Target, an RNA polymerase sigma-70 region 4 domain-containing protein from Streptomyces (possibly a single domain of it): MATQDDVKKIRKDYDEALAGAEVARAKALAQAADQMPQKDIIEATGYSRETVRRIIIEGRKLLATEG

Starting antibody Fv: VH: QVQLVQSGAEVKKPGSSVKVSCKASGGSISNSAIGWVRQAPGQGLEWVGSVIVKSGTTNYARKFQGRVTITADKSSNIAYMELTSLRFEDTAVYYCARAKEHFGGALAPLSASALQVWGQGTTVTVSS VL: QSALTQPPSASGSPGQSVTISCTGTYNDVGSLVQVSWYQQHAGKVPKLMIFESSLGPSGVPDRFSGSKSGNTASLTVSGLQAEDEADYYCSSFDFLQFSVVFGGGTKLTVL

Predicted structure:
């Protein structure tokens, strides 16, 4: 039904939207980490401690480059 | 903590329909996506479809398009899956599950990609 | 047809590491997006172990890790324990089918 070119375009659009959402989440969790303990972020997100830690580190890097 | 409790086992004849309910307790599903997955005896997991509860937006596996209807009632906190024109190969355990996150807009089709909270399953047996 | 290929079985000894692969069909366009991994013990409901290729939900031990490179996602179970013996399924959104798809499953045996 879909052609290979149709799939490539759909995939590209989704990749860009997901990357944007991931950036926004990383920044938001990093900012939250300045206002609350990491254990509260873990509880609120339902992510593992390691996952929250990695996302916060990424978010802080992203905010620093904007700054 | 949200829990999902499904309706009881069903024995159905070929050509009939089944409607499985999935009631949430311990929290609302109004801001959730609910996915439906089935598993035939001794077989793997097979995705059936999903609904974004707030908007009613659905996504169905091509195999089930035209035979499945997935709905949700926000006020009763119940999601439903109805499968029509039943065949012997529809014999399976049908699970509902709440997605960890859901997406809107152009990303809506991704909403059942991570199914975190699972119901206990409903056995549907199609037998003459 | 499922667009995701998993080995039908895998095995390891207690304390070892085992990696289970999940390969998509469309290498150039990539079929692997929003990859999840599920564990299912016999007679039990599936449990989400990994989402978004590598993220862990709360309550899942860190010895379960996920990665994706090219058109292959991997679940690695380190420090293998007897209770890890189960069926493991990957899932991804498939842009040709325009729906979520599951791999065929891998039976992990702990020797």
């Amino acid at each position: 039904m879909a052609t290979q070119d149709d799939v490539k375009k759909i995939r590209k659009d989704y990749d860009e939207a997901l990357a944007g959402a991931e950036v926004a989440r990383a920044k938001a969790l990093a900012q939250a980490a300045d206002q609350m303990p990491q254990k509260d972020i873990i509880e609120a997100t339902g992510y593992s401690r390691e996952t929250v830690r990695r996302i916060i580190i990424e978010g802080r890097k992203l905010l620093a480059t904007e700054g | 903590q949200v829990q999902l409790v499904q309706s009881g086992a069903e024995v159905k004849k070929p050509g009939s329909s089944v409607k499985v309910s999935c009631k949430a307790s311990g929290g609302s599903i109004s801001n959730s996506a609910i996915g439906w997955v089935r598993q035939a005896p001794g077989q793997g997991l097979e995705w059936v479809g999903s609904v974004i509860v707030k908007s009613g937006t659905t996504n169905y596996a091509r195999k089930f398009q035209g035979r499945v209807t997935i709905t949700a009632d926000k006020s009763s906190n119940i999601a439903y899956m109805e499968l029509t024109s039943l065949r012997f190969e529809d014999t399976a355990v049908y699970y509902c599950a709440r997605a960890k996150e859901h997406f809107g807009g152009a990303l809506a089709p991704l909403s059942a990609s991570a199914l975190q909270v699972w119901g206990q399953g409903t056995t549907v047996t199609v037998s003459s | 047809q499922s667009a995701l290929t998993q080995p039908p079985s895998a095995s390891g000894s207690p304390g070892q590491s085992v990696t289970i692969s999940c390969t998509g069909t469309y290498n150039d366009v990539g079929s692997l997006v929003q990859v999840s991994w599920y564990q299912q013990h016999a007679g039990k409901v599936p449990k989400l172990m990994i989402f978004e290729s590598s993220l862990g939900p709360s309550g899942v031990p860190d010895r379960f890790s996920g990665s994706k490179s090219g058109n292959t996602a991997s679940l690695t179970v380190s420090g293998l324990q007897a209770e890890d013996e189960a069926d493991y399924y990957c899932s991804s959104f498939d842009f040709l089918q325009f729906s979520v798809v599951f791999g065929g499953g891998t039976k992990l045996t702990v020797l």

The site comprised a helical stretch from Gln4 to Arg25 and a second patch from Ile42 to Ile55, including the Gly46–Ser48 loop. CDR-H3, CDR-L1 and CDR-L3 faced the first region, while CDR-L2 and the start of CDR-H3 faced the second. Antibody residues carry the prefix H: (heavy) or L: (light) and are numbered sequentially along each chain; unprefixed residues belong to the target. All structures and outcomes were computed, and none came from an assay. Each mutant was built on and compared with the running best, initially the starting design.

## Mutant 1

The variant combining H:alanine 106 to glycine with L:leucine 55 to phenylalanine was predicted to be affinity-neutral and was not retained. The phenylalanine ring extended packing from Thr51 to Arg54 and Ile55, and L:Ser54 gained a hydrogen bond to Arg54. However, H:Gly106 lost the backbone hydrogen bond to Tyr14, so gains and losses may have cancelled.

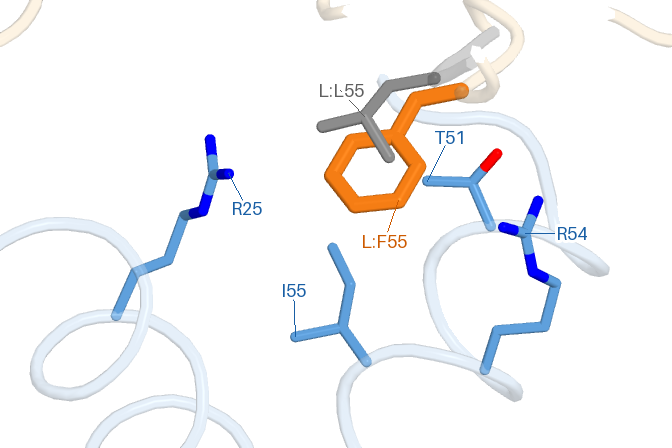
L:Leucine 55 to phenylalanine near Thr51, Arg54 and Ile55, with the old side chain gray, the new one orange and target residues blue. Each close-up shows one of several predicted models, with close polar atoms joined by dashes; a bond that most other predictions lack is treated as absent in the text.

## Mutant 2

Following L:valine 29 to leucine and L:phenylalanine 98 to tyrosine, modelled binding was essentially unchanged, and the starting design stayed. The longer leucine reached Gln4 as well as Val7 and Lys8. L:Phe98 had only grazed Ile10 and Tyr14, and the tyrosine grazed just Ile10.

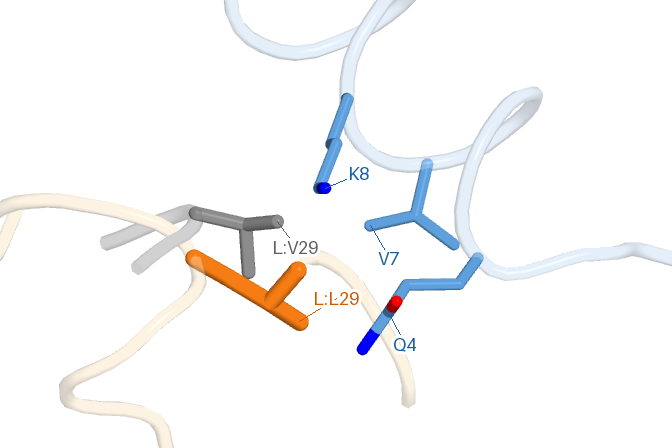
L:Valine 29 to leucine beside Gln4, Val7 and Lys8.

## Mutant 3

With H:phenylalanine 103 to leucine, L:leucine 32 to glutamine and L:phenylalanine 51 to leucine, the prediction came out behind the running best. No reliable complex was obtained. The phenylalanines had packed against Leu18 and Tyr47, respectively, whereas L:Leu32 only brushed Arg11. Removing both rings plausibly cost nonpolar contact.

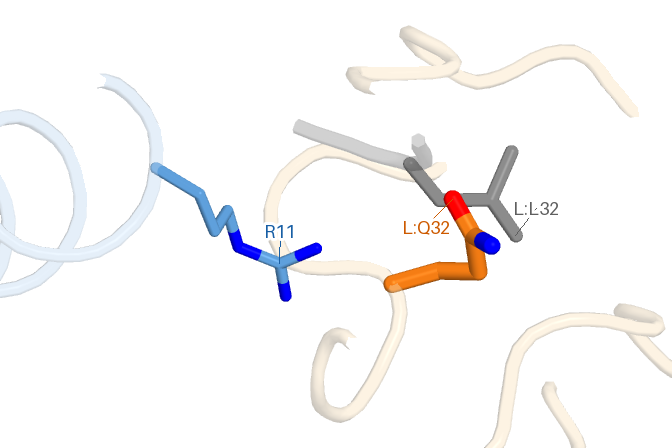
L:Leucine 32 to glutamine beside Arg11.

## Mutant 4

H:Leucine 110 to proline with L:phenylalanine 95 to leucine was predicted to reduce affinity, and the antibody could not be placed with confidence. H:Leu110 had lain against Tyr14 and Leu18, and L:Phe95 against Ile10, Arg11 and Tyr14. Both replacements were smaller and may have left Tyr14 poorly covered.

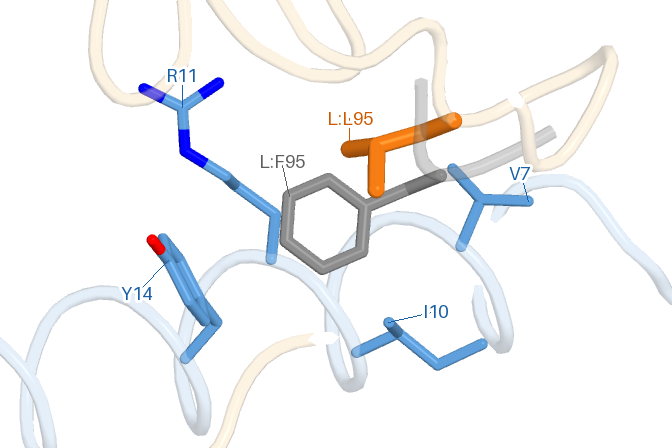
L:Phenylalanine 95 to leucine among Val7, Ile10, Arg11 and Tyr14.

## Mutant 5

After H:leucine 107 to isoleucine, H:proline 109 to alanine and L:phenylalanine 95 to tyrosine, predicted binding was severely impaired, with no dependable pose. H:Leu107 had covered Tyr14, Ala17 and Leu18, and both other residues had also touched Tyr14, the proline only lightly. Simultaneous changes in branching, loop rigidity and polarity may have disrupted the fit around that ring.

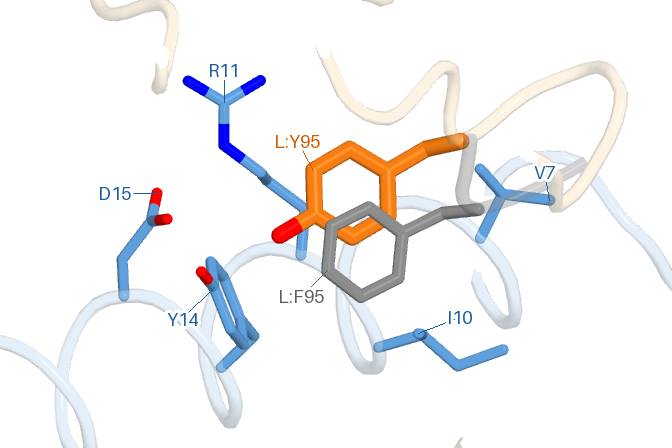
L:Phenylalanine 95 to tyrosine near Ile10, Arg11, Tyr14 and Asp15.

## Mutant 6

L:Glycine 56 to threonine with L:serine 58 to tyrosine came out ahead in the prediction and became the running best. Both positions kept their backbone hydrogen bonds, L:56 to Ser48 and Thr51, and L:58 to Gly46. The threonine added packing against Ser48, the tyrosine reached Ile42, and H:Glu101 gained a salt bridge with Arg25. The larger side chains apparently filled space around an intact backbone pairing.

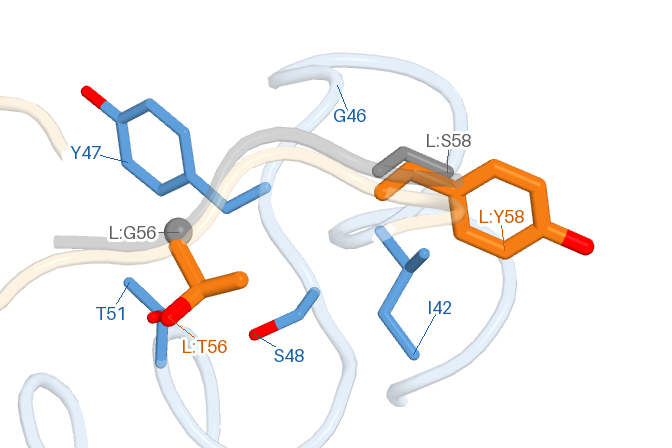
L:Glycine 56 to threonine and L:serine 58 to tyrosine along Ile42, Gly46, Ser48 and Thr51.

## Mutant 7

The L:threonine 56 to arginine and L:phenylalanine 95 to tyrosine variant was affinity-reducing in the model. Arginine kept the backbone bonds but exchanged packing on Ser48 for a salt bridge with Glu50. Tyrosine bonded to Asp15 but lost Ile10, and L:Ser31 lost its backbone bond to Arg11. The new polar contacts, which would compete with water, seemingly did not repay these losses.

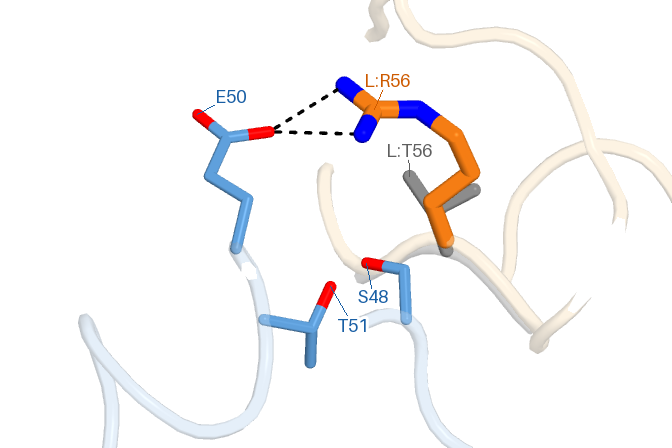
L:Threonine 56 to arginine near Ser48, Glu50 and Thr51.

## Mutant 8

Following L:glutamine 34 to threonine, L:leucine 55 to isoleucine and L:tyrosine 58 to lysine, the complex showed weaker predicted binding. Lysine preserved the contacts with Ile42 and Gly46 and formed a salt bridge with Glu43, while isoleucine added Tyr47 to its Thr51 contact. However, the short threonine largely withdrew from Leu18, and H:Lys100 traded its hydrogen bond to Gly46 for packing, either of which may have outweighed the gains.

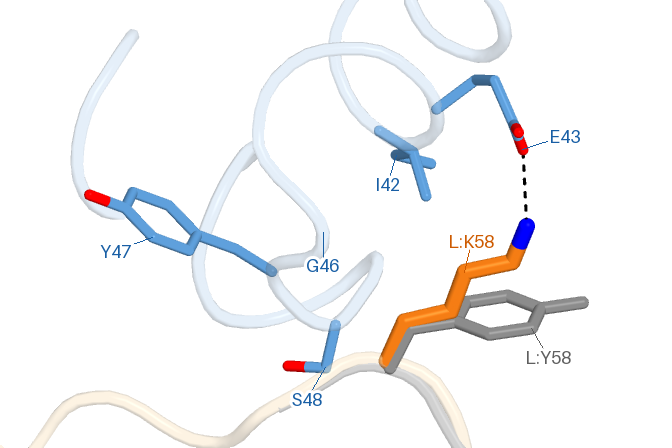
L:Tyrosine 58 to lysine near Ile42, Glu43 and Gly46.

## Mutant 9

A mutant carrying L:serine 54 to glutamate, L:threonine 56 to serine and L:phenylalanine 95 to asparagine fell far behind in the prediction and lacked a credible pose. L:Ser54 had bonded to Arg54 through its backbone. The other mutations removed a methyl group near Ser48 and the ring against Ile10, Arg11 and Tyr14, possibly weakening both patches at once.

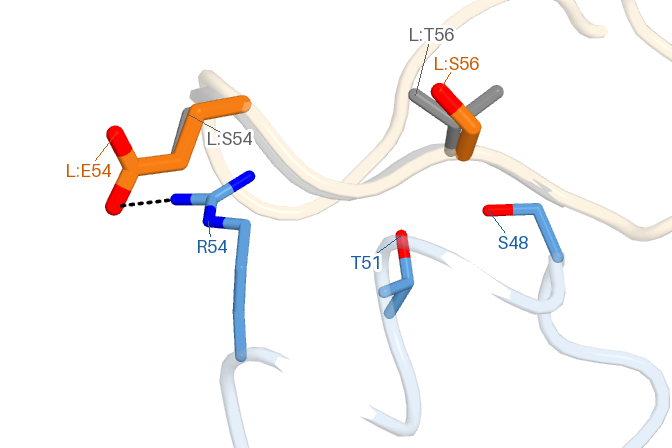
L:Serine 54 to glutamate and L:threonine 56 to serine beside Ser48, Thr51 and Arg54.

## Mutant 10

H:Alanine 108 to phenylalanine with L:valine 33 to glutamine lowered the expected affinity. Neither residue at H:108 made steady contact, and the glutamine only skimmed Leu18 and Glu22, as valine had skimmed Arg11, Asp15 and Leu18. A backbone bond to Arg11 passed from L:Ser31 to L:Tyr26. H:Leu110 lost Tyr14 and L:Phe95 lost Ile10, suggesting that the added bulk unsettled neighbouring packing.

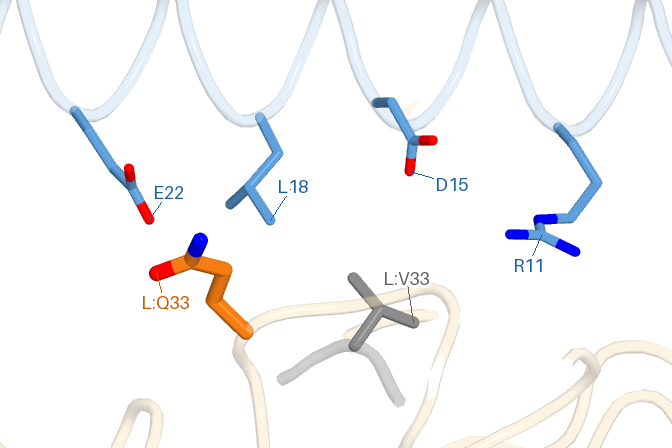
L:Valine 33 to glutamine near Arg11, Asp15, Leu18 and Glu22.

## Mutant 11

After L:phenylalanine 51 to alanine and L:leucine 55 to lysine, modelled binding deteriorated sharply, and the docking was uncertain. These residues had packed against Tyr47 and Thr51, respectively. Truncating one and charging the other probably eroded this nonpolar contact, and lysine may also have been repelled by Arg54.

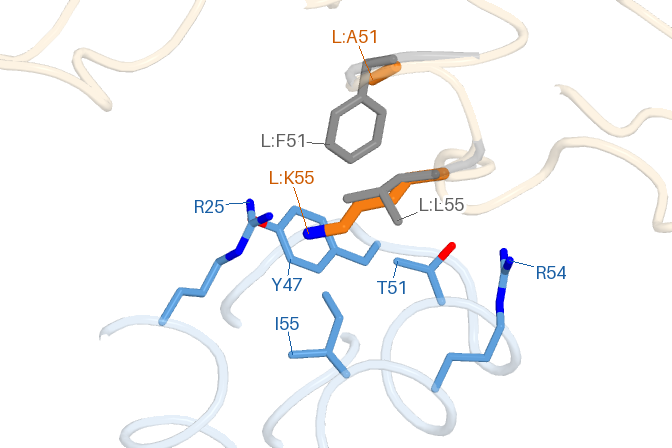
L:Phenylalanine 51 to alanine and L:leucine 55 to lysine, laid onto the earlier design's pose near Tyr47, Thr51 and Arg54.

## Mutant 12

With L:valine 33 to proline, L:leucine 55 to lysine and L:threonine 56 to lysine, the computed result fell well short of the running best. No trustworthy pose emerged. Adjacent positive charges replaced side chains that had packed on Thr51 and Ser48, and proline could have distorted CDR-L1. The recurrence of L:Lys55 cast suspicion on it without isolating its effect.

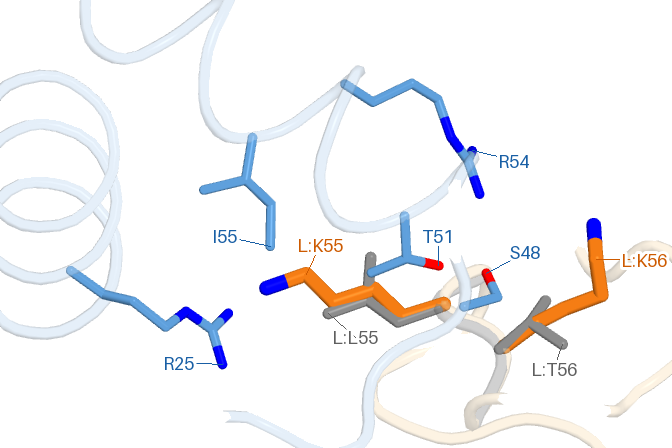
L:Leucine 55 and L:threonine 56, each to lysine, laid onto the earlier design's pose near Ser48, Thr51 and Arg54.

## Mutant 13

The H:leucine 107 to tryptophan and L:glutamate 52 to phenylalanine variant was predicted to be strongly affinity-reducing, with no well-defined complex. Tryptophan may have been too bulky for the leucine's place against Tyr14, Ala17 and Leu18. Replacing the glutamate removed a like charge near Glu22, but also a salt bridge with Arg25.

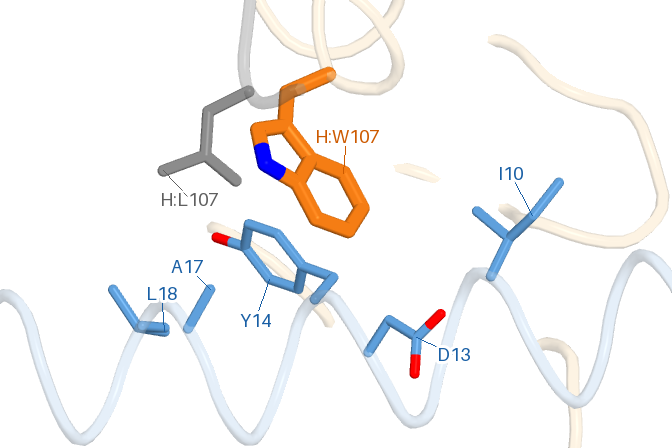
H:Leucine 107 to tryptophan near Tyr14, Ala17 and Leu18.

## Mutant 14

Following H:leucine 107 to glutamine and L:leucine 55 to threonine, predicted binding was greatly impaired and the pose unreliable. Both mutations introduced polar groups where leucines had packed, one on Tyr14, Ala17 and Leu18, the other on Thr51. Lost hydrophobic contact was a plausible cause.

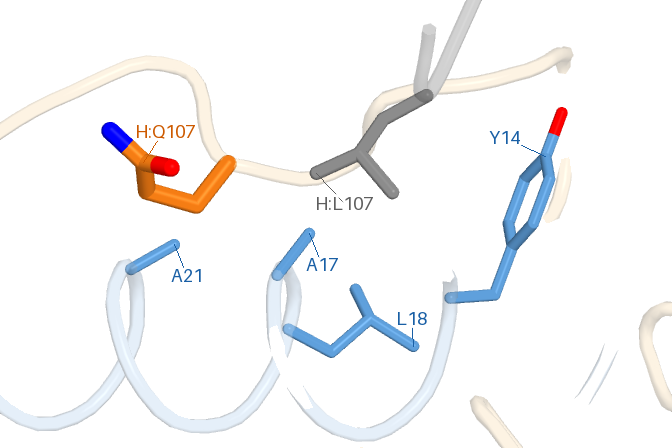
H:Leucine 107 to glutamine, laid onto the earlier design's pose near Tyr14, Ala17, Leu18 and Ala21.

## Mutant 15

H:Leucine 107 to proline, L:serine 31 to lysine and L:valine 33 to glutamine together came out ahead in the prediction, giving a new running best. The compact, nonpolar proline kept Ala17 and Leu18 but not Tyr14, and lysine preserved the backbone bond to Arg11. Unlike in mutant 10, L:Gln33 hydrogen-bonded to Asp15 and packed on Leu18, suggesting that its value depended on its neighbours.

Elsewhere, L:Gln34 bonded to Glu22 and H:Phe103 packed on Arg25, while H:Glu101 lost bonds to Arg25 and Tyr47, and H:Ala106 its bond to Tyr14. No single mutation could be credited with this rearrangement.

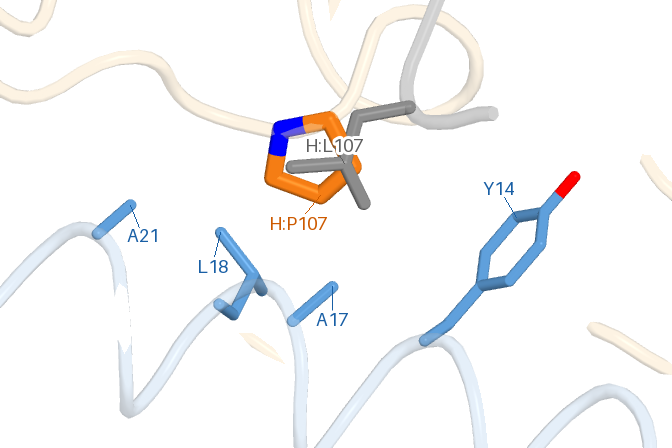
H:Leucine 107 to proline beside Tyr14, Ala17, Leu18 and Ala21.

## Mutant 16

H:Lysine 100 to serine with L:tyrosine 58 to valine was affinity-reducing by prediction. The lysine had bonded to the Gly46 backbone and packed on Tyr47, whereas serine made no lasting contact. Valine retained Gly46 but no longer reached Ile42, and H:Pro107 came away from Ala17 and Leu18. Both replacements appeared too short.

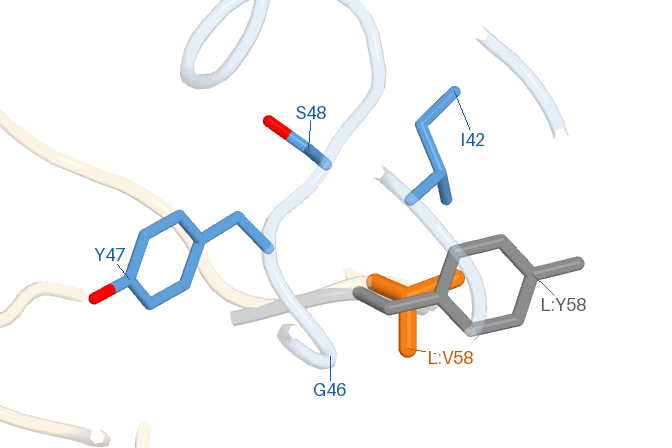
L:Tyrosine 58 to valine near Ile42, Gly46 and Tyr47.

## Mutant 17

Following H:alanine 108 to phenylalanine and L:valine 29 to tryptophan, the complex showed improved predicted binding and became the running best. H:108, previously without steady contact, formed a backbone hydrogen bond to Tyr14. Tryptophan added Gln4 to the Val7 and Lys8 contacts, although H:Leu110 lost Leu18 and L:Ser54 its bond to Arg54. Leucine had reached the same residues in mutant 2, and H:Phe108 had not bonded in mutant 10, so the broader indole surface or the altered loop context may have mattered.

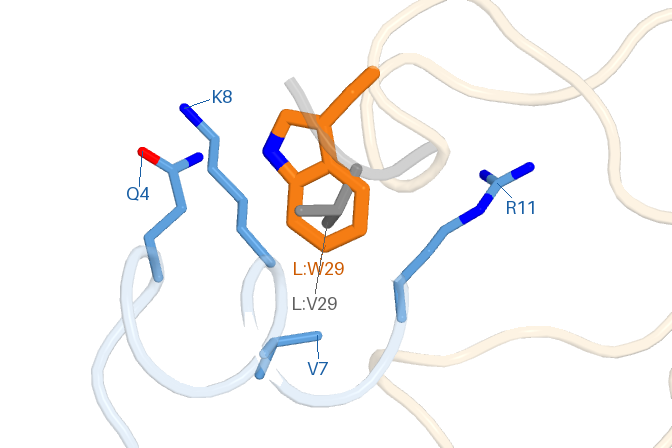
L:Valine 29 to tryptophan against Gln4, Val7, Lys8 and Arg11.

## Mutant 18

With H:phenylalanine 108 to leucine and H:leucine 110 to glutamate, the model placed the mutant behind the running best. H:Leu108 lost the backbone bond and only brushed Tyr14. Glutamate still packed on Tyr14, but placing a charge there was probably costly. L:Trp29 gained contact with Arg11 and L:Gln33 with Tyr14, while H:Lys100 lost a bond to the Thr45 backbone and H:His102 left Ala21 and Glu22.

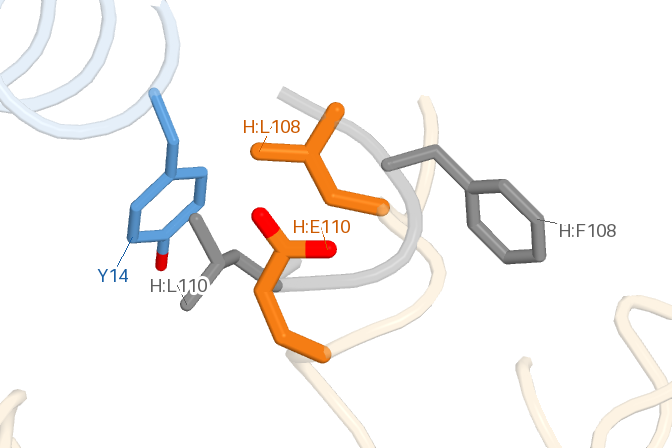
H:Phenylalanine 108 to leucine and H:leucine 110 to glutamate beside Tyr14.

## Overall best and target preferences

Mutant 17, which also carried the mutations of mutants 6 and 15, was the overall best. It had a confidently modelled interface and far better predicted binding than the starting design.

Final sequence: VH: QVQLVQSGAEVKKPGSSVKVSCKASGGSISNSAIGWVRQAPGQGLEWVGSVIVKSGTTNYARKFQGRVTITADKSSNIAYMELTSLRFEDTAVYYCARAKEHFGGAPFPLSASALQVWGQGTTVTVSS VL: QSALTQPPSASGSPGQSVTISCTGTYNDWGKLQQVSWYQQHAGKVPKLMIFESSLTPYGVPDRFSGSKSGNTASLTVSGLQAEDEADYYCSSFDFLQFSVVFGGGTKLTVL

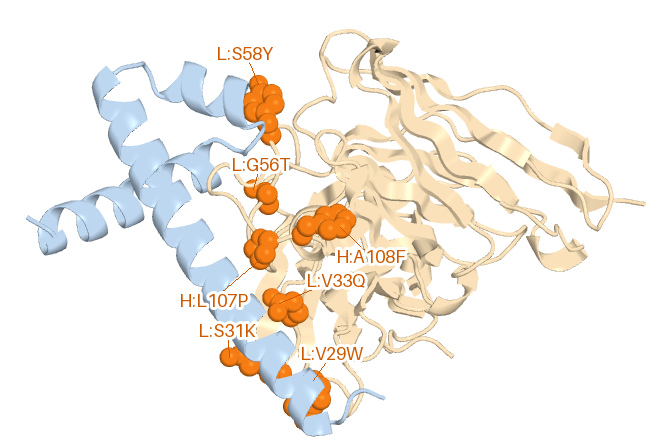
The final complex, with the target pale blue, the antibody pale orange and side chains differing from the start as orange spheres.

Because mutations were always combined, the preferences remained inferences. Along the first helix, the predictions favored nonpolar cover centred on Tyr14: a phenylalanine at L:95, a compact proline at H:107 that also met Ala17 and Leu18, and H:Pro109 and H:Leu110 alongside. They also favored tryptophan at L:29 over Gln4, Val7 and Lys8, H:Phe108 with its backbone bonded to Tyr14, and glutamines at L:33 and L:34 bonding to Asp15 and Glu22. Arg25 was met by the acidic L:Glu52 and the rings of H:His102 and H:Phe103.

At the second patch, they favored backbone pairing with Gly46 and Ser48, supported by threonine at L:56 and a tyrosine at L:58 reaching Ile42. Tyr47 was best served by the ring of L:Phe51 and the long H:Lys100, and Thr51 by leucine or phenylalanine at L:55.

The predictions argued against replacing L:Phe95, shrinking L:Phe51 or H:Lys100, placing tryptophan or glutamine at H:107, and introducing polar or charged groups at L:55 or H:110. Mutants that gained peripheral salt bridges to Glu43 or Glu50 while giving up existing packing were also disfavored.